Designing a minibinder against small archaeal modifier protein 3

The target is small archaeal modifier protein 3, a ubiquitin-like protein from archaea. The site considered here is made of several strands, their neighbouring loops and one helix residue, and it mixes aromatic and aliphatic side chains with polar and positively charged ones.

Target sequence: MIVVRFFASFRDIVGRKEMDVEYRYGMTVGELLHDLCSASEPLNKACFEDGKLRDYVKLLVNGHNIEFLDGLETVLKDGDVVAVFPPVAGG

The starting design is a helical minibinder of 92 residues: SRRRIERLLRQAEARARRLEPYMSPSEIDDVRMTFEVAYMVREARAMDFIIQFLLGVYGQAASRLRGEDRRRFLRIRDEIIRLLRRIVRLLQ

On the target, the strands supply R5, F6, F7, K58, L60, V81, A83 and F85, the loops supply A8, K17, N62, G63, H64, N65 and F68, and a helix supplies R11. The binder faces them with helix 2, helix 3 and the loop between the two. All structures and binding effects here come from computation, and none has been measured in a laboratory. Each mutant is made from, and compared with, the best design so far, called the reference.

1. Problem: Is the I87V mutant predicted to bind better than the reference, worse, or the same? Solution: About the same. Position 87 lies in binder helix 4, where neither isoleucine nor the smaller valine keeps steady contact with the target. Elsewhere, binder V41 settles against target G63 without apparent benefit. The starting design remains the reference.

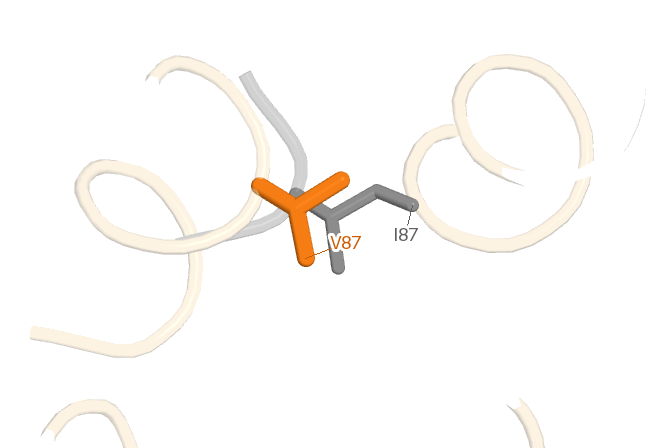
I87V, with no target residue near enough to draw; close-ups show the old side chain in gray, the new in orange and target residues in blue. These views use one predicted model apiece and draw its polar contacts as dashes; the discussion ignores those that don't recur across predictions.

2. Problem: What does S26G do to the binder's predicted affinity? Solution: Raises it. In helix 2, S26 hydrogen-bonds to target R11 through both backbone and side chain, whereas glycine only grazes that arginine. Meanwhile, binder D29 comes to rest against target K17. Removing the side chain may let the helix sit more comfortably, though the contacts do not fully explain why giving up hydrogen bonds helps. S26G is carried forward.

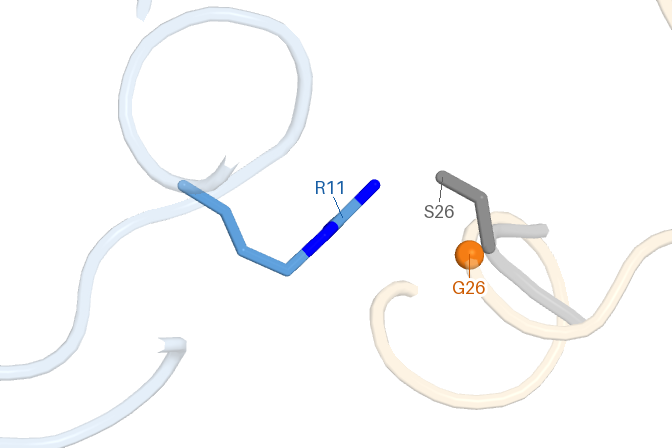
S26G beside target R11.

3. Problem: Up, down, or flat: modelled binding after I50L? Solution: Up. In helix 3, I50 has no lasting contact with the target, but leucine reaches the ring of target F85. The two side chains are the same size and branch at different points, so the gain probably comes from shape, perhaps helped by leucine's greater liking for helices. I50L joins S26G in the reference.

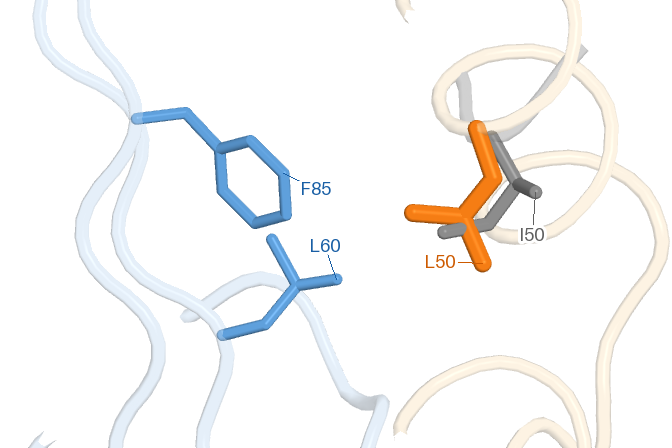
I50L with target L60 and F85.

4. Problem: Should we expect M40T to bind better than the reference, worse, or the same? Solution: Far worse. From helix 2, M40 lies against target N62 and V81. Threonine only brushes target N62 and G63, and binder M33 also loses touch with target R5. A short, polar side chain seems unable to fill the space that methionine reaches. M40 stays.

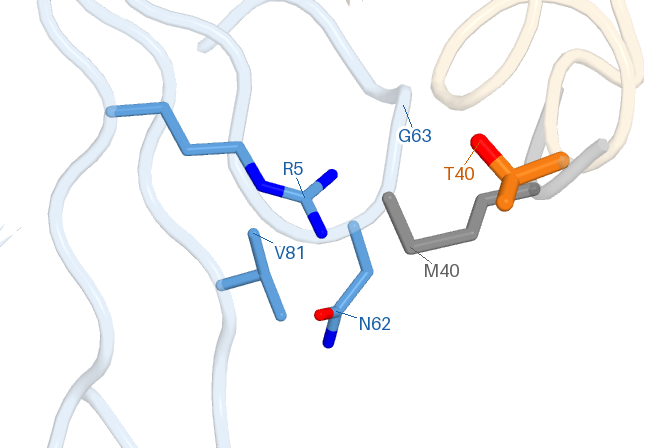
M40T among target R5, N62, G63 and V81.

5. Problem: What does F53L do to computed affinity? Solution: Lowers it sharply. In the reference, the F53 ring on helix 3 nestles against target F7, A8 and F85. Leucine still meets both phenylalanines but loses A8. Being hydrophobic is apparently not enough here, and the breadth of a flat ring probably matters. The reference keeps F53.

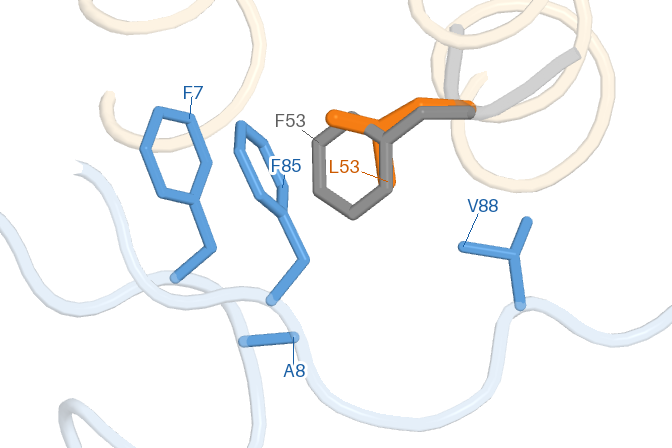
F53L facing target F7, A8, F85 and V88.

6. Problem: Does predicted binding go up, go down, or stay flat after D30M? Solution: Down, by a long way. D30 in helix 2 sits against target A8, hydrogen-bonds to its backbone and forms a salt bridge with target R11. The mutant cannot be placed reliably on the target, so its contacts are unknown. Methionine has no carboxylate to make those polar links, which likely accounts for the drop. D30 is retained.

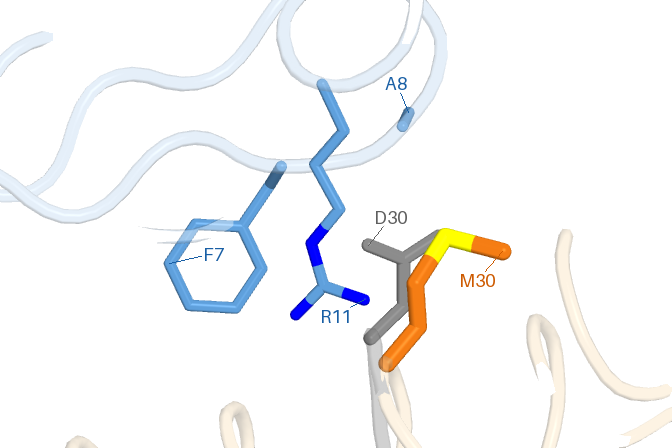
D30M with target F7, A8 and R11.

7. Problem: Is E36R modelled as a better binder than the reference, a worse one, or the same? Solution: Worse. E36 in helix 2 lies along target R5 and forms a salt bridge with it, although the like charge of target E18 is close. Arginine reverses the arrangement, pairing with E18 while pressing a positive charge against R5. Binder V37 also gains contact with target F7. The result suggests that R5 is the more valuable partner, and the mutation is dropped.

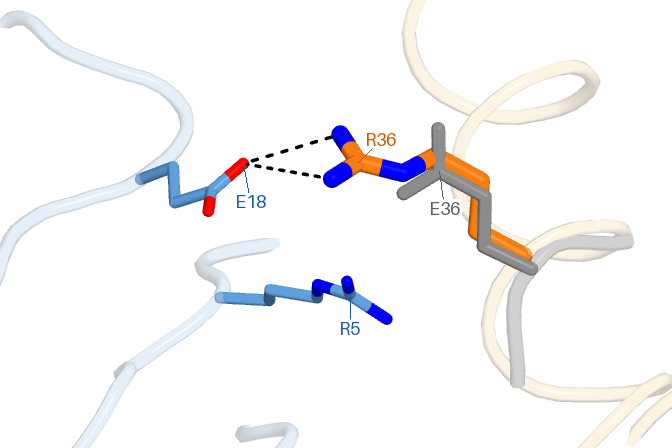
E36R near target R5 and E18.

8. Problem: What does R42S do to the expected affinity? Solution: Nothing meaningful. R42, in the binder's connecting loop, leans on target H64, which serine hardly reaches. Since both length and charge can go at no clear cost, this contact appears to contribute little. The reference is unchanged.

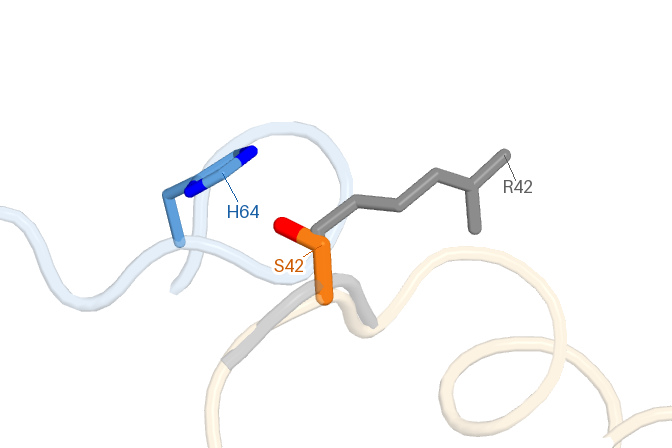
R42S beside target H64.

9. Problem: Up, down, or flat: computed binding after R45M? Solution: Flat. R45 in helix 3 rests on target F68, and methionine does likewise. Both offer the ring a long, flexible chain, so the positive charge seems dispensable. With nothing gained, R45 remains.

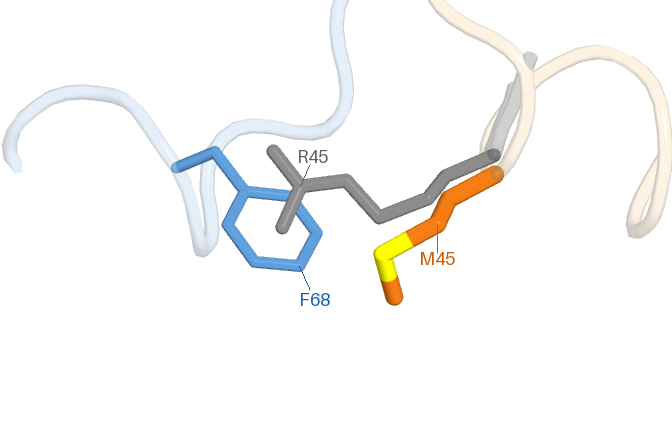
R45M beside target F68.

10. Problem: Is predicted binding for F53Y better than for the reference, worse, or the same? Solution: Far worse. Tyrosine keeps target F7 and F85 but trades A8 for V88. Binder L50 loses target F85, binder D30 gains target F7, and binder E43 replaces R42 against target H64. The added hydroxyl may be hard to accommodate among nonpolar neighbours, shifting the packing around it. As with leucine, the A8 contact disappears, and again F53 stays.

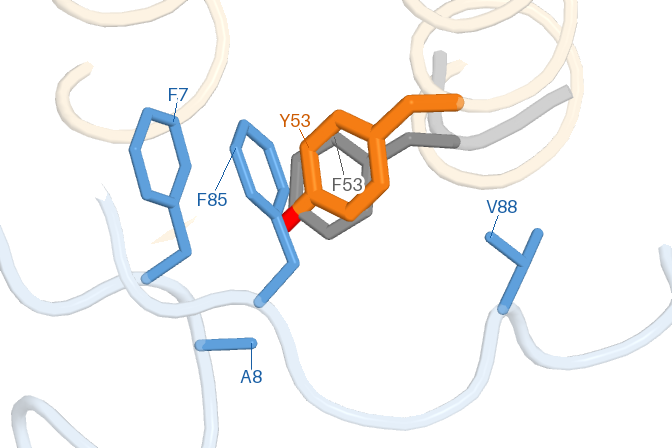
F53Y facing target F7, A8, F85 and V88.

11. Problem: What does E36K do to modelled affinity? Solution: Lowers it. Lysine still lies along target R5 but cannot form glutamate's salt bridge with it. Binder V37 picks up target F7, as it does in the arginine mutant, without making up the difference. Both positive replacements point to the value of a negative charge opposite R5, and E36 is kept.

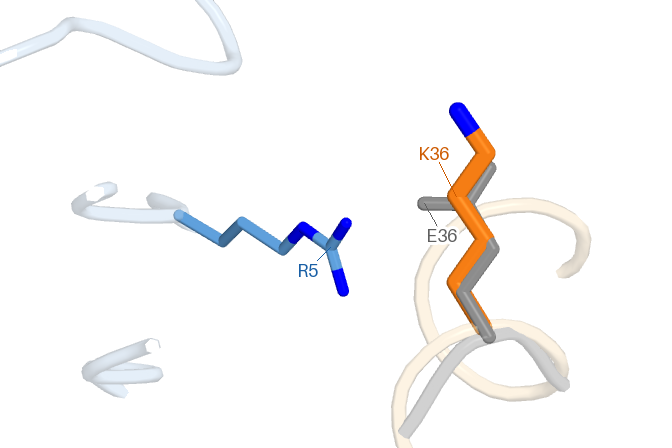
E36K beside target R5.

12. Problem: Is binding expected to rise, fall, or hold after F49W? Solution: To fall steeply. F49 in helix 3 fits against target K58, L60 and F85. Tryptophan retains K58 and F85 but loses L60. Its larger double ring probably cannot sit the way phenylalanine does, so the extra bulk brings a poorer fit. The reference keeps F49.

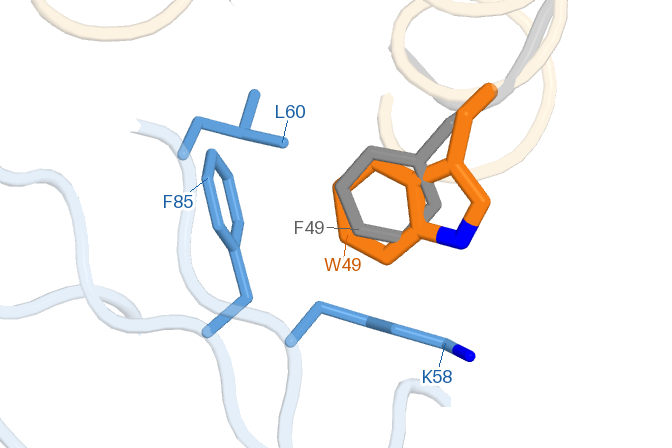
F49W with target K58, L60 and F85.

13. Problem: Is M33F computed to bind better than the reference, worse, or the same? Solution: Far worse. M33 in helix 2 touches target R5, F7 and K17. Phenylalanine touches all of these and target E18 too, so lost contacts do not explain the result. Perhaps a rigid ring fits badly where a flexible chain can bend between its neighbours. M33 stays.

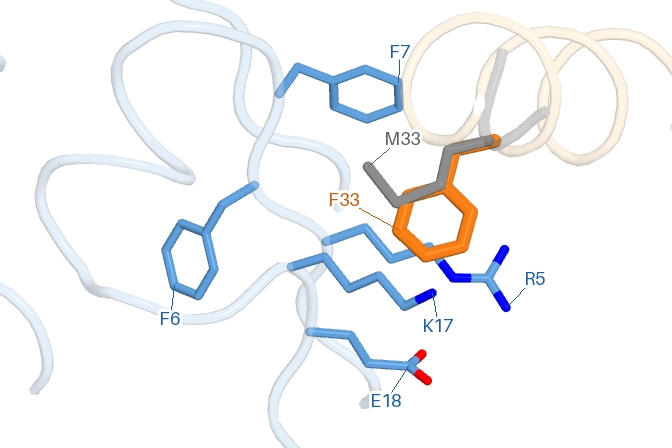
M33F among target R5, F6, F7, K17 and E18.

14. Problem: What does M33E do to predicted affinity? Solution: Lowers it greatly. Glutamate forms salt bridges with target R5 and K17 and stays against F7 and K17, while binder V37 gains target F7. However, the new charge sits near target E18, and binder E36 loses its own bridge to R5. Repulsion, competition for R5 and the cost of taking a charge out of water may together outweigh the new pairings. Methionine is retained.

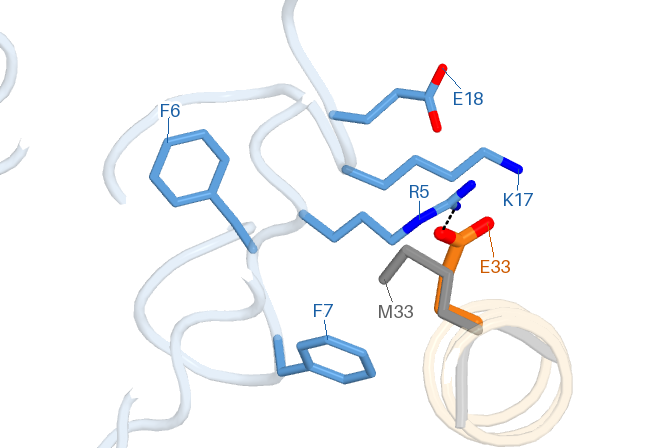
M33E among target R5, F6, F7, K17 and E18.

15. Problem: Up, down, or flat: modelled binding after D30N? Solution: Far down. Asparagine has nearly the shape of aspartate and preserves the hydrogen bond to the backbone of target A8. But the salt bridge with target R11 becomes a hydrogen bond, the close packing against A8 goes, and binder D29 no longer rests on target K17. Together with D30M, this suggests that the charge itself matters. D30 remains.

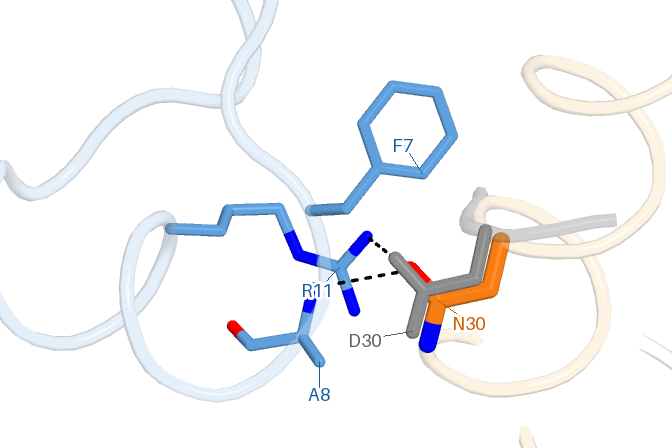
D30N with target F7, A8 and R11.

16. Problem: Should Q11E be expected to bind better than the reference, worse, or the same? Solution: Much the same. Binder position 11 is in helix 1, and neither glutamine nor glutamate has a steady partner on the target. The added charge is presumably too remote to matter, and the mutation is not taken up.

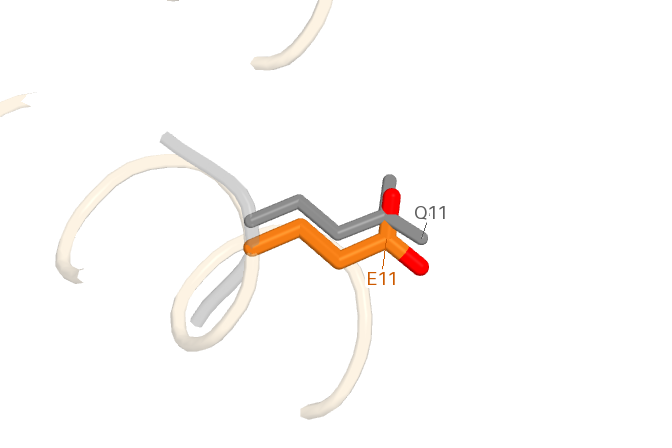
Q11E, with no target residue near enough to draw.

17. Problem: What does F53S do to computed affinity? Solution: Lowers it drastically. A small, polar serine replaces the ring that spans target F7, A8 and F85. No trustworthy arrangement of the complex emerges, so the new contacts cannot be described. With leucine and tyrosine also faring badly, the position appears to need both the size and the nonpolar character of phenylalanine, which stays.

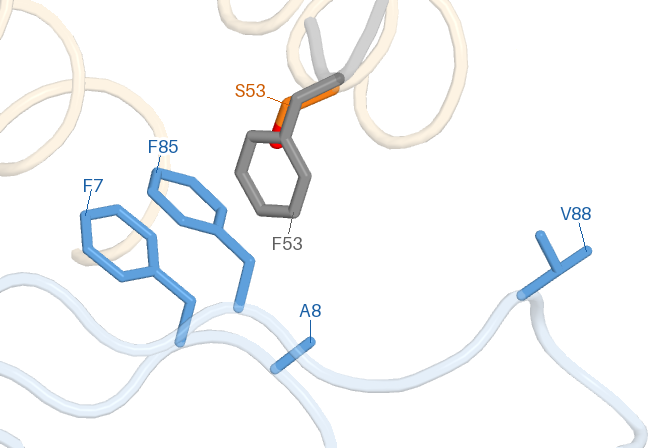
F53S with target F7, A8, F85 and V88.

18. Problem: Does predicted binding go up, go down, or stay flat after E36V? Solution: Down, by a wide margin. Valine loses the salt bridge and scarcely reaches target R5, and a new hydrogen bond from binder E43 to target H64 does not compensate. Arginine and lysine, which still lie along R5, cost less, so length probably counts as well as charge. Valine's poor suitability for helices may add to the loss. E36 is kept.

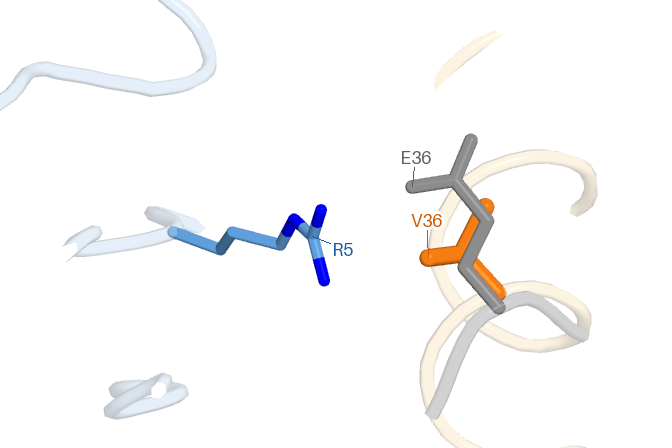
E36V beside target R5.

19. Problem: Is A46D predicted to bind better than the reference, worse, or the same? Solution: Better. A46 in helix 3 only skims target G63, whereas aspartate hydrogen-bonds to the backbone of target N65. Loops often leave backbone NH groups available, and a carboxylate is a good acceptor, so this new link is the likely source of the gain. A46D is carried forward.

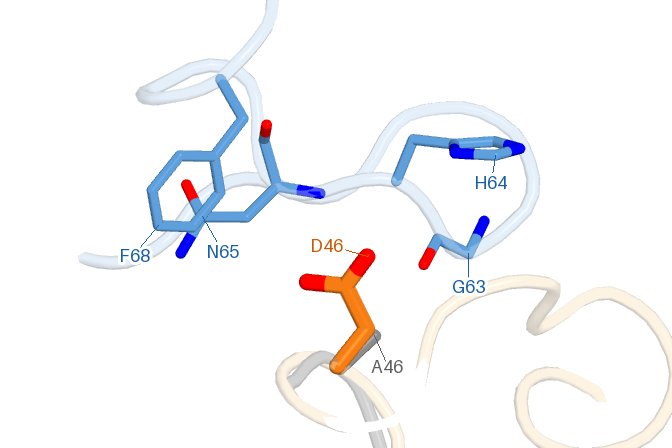
A46D near target G63, H64, N65 and F68.

The best design overall combines S26G, I50L and A46D, and it is predicted to bind far better than the starting design, with a confidently modelled interface.

Final sequence: SRRRIERLLRQAEARARRLEPYMSPGEIDDVRMTFEVAYMVREARDMDFLIQFLLGVYGQAASRLRGEDRRRFLRIRDEIIRLLRRIVRLLQ

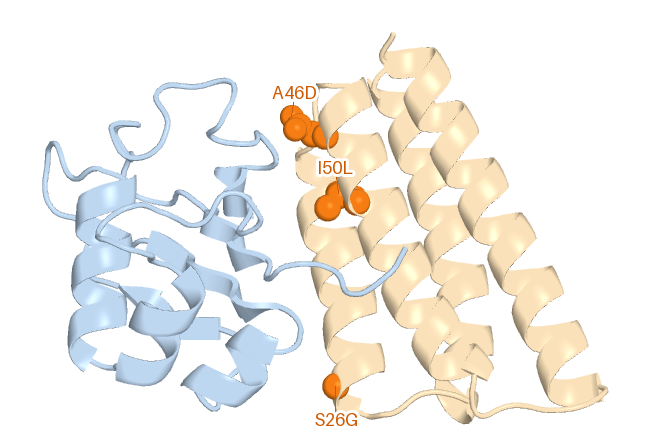
The whole final complex, with the target in pale blue, the binder in pale orange and the side chains that differ from the start as orange spheres.

What, then, does this target want from a binder? The predictions favor a closely fitted nonpolar centre. On binder helix 3, that means phenylalanine at 49 against target K58, L60 and F85, leucine at 50 against F85, and phenylalanine at 53 across F7, A8 and F85. On helix 2, it means long, flexible methionines at 33, among target R5, F7 and K17, and at 40, reaching N62 and V81.

Around that centre, they favor acidic side chains with specific partners: binder D30 for target R11 and the A8 backbone, binder E36 for target R5, and binder D46 for the backbone of target N65. Glycine is preferred to serine at binder position 26, while positions 11, 42, 45 and 87 tolerate the one replacement tried at each.

The predictions argue against neutralizing binder D30, reversing the charge of E36, shortening E36 or M40, resizing the rings at 49 and 53, and putting a ring or a negative charge at 33. Added contacts, even salt bridges, do not guarantee better predicted binding when they displace a side chain that already fits.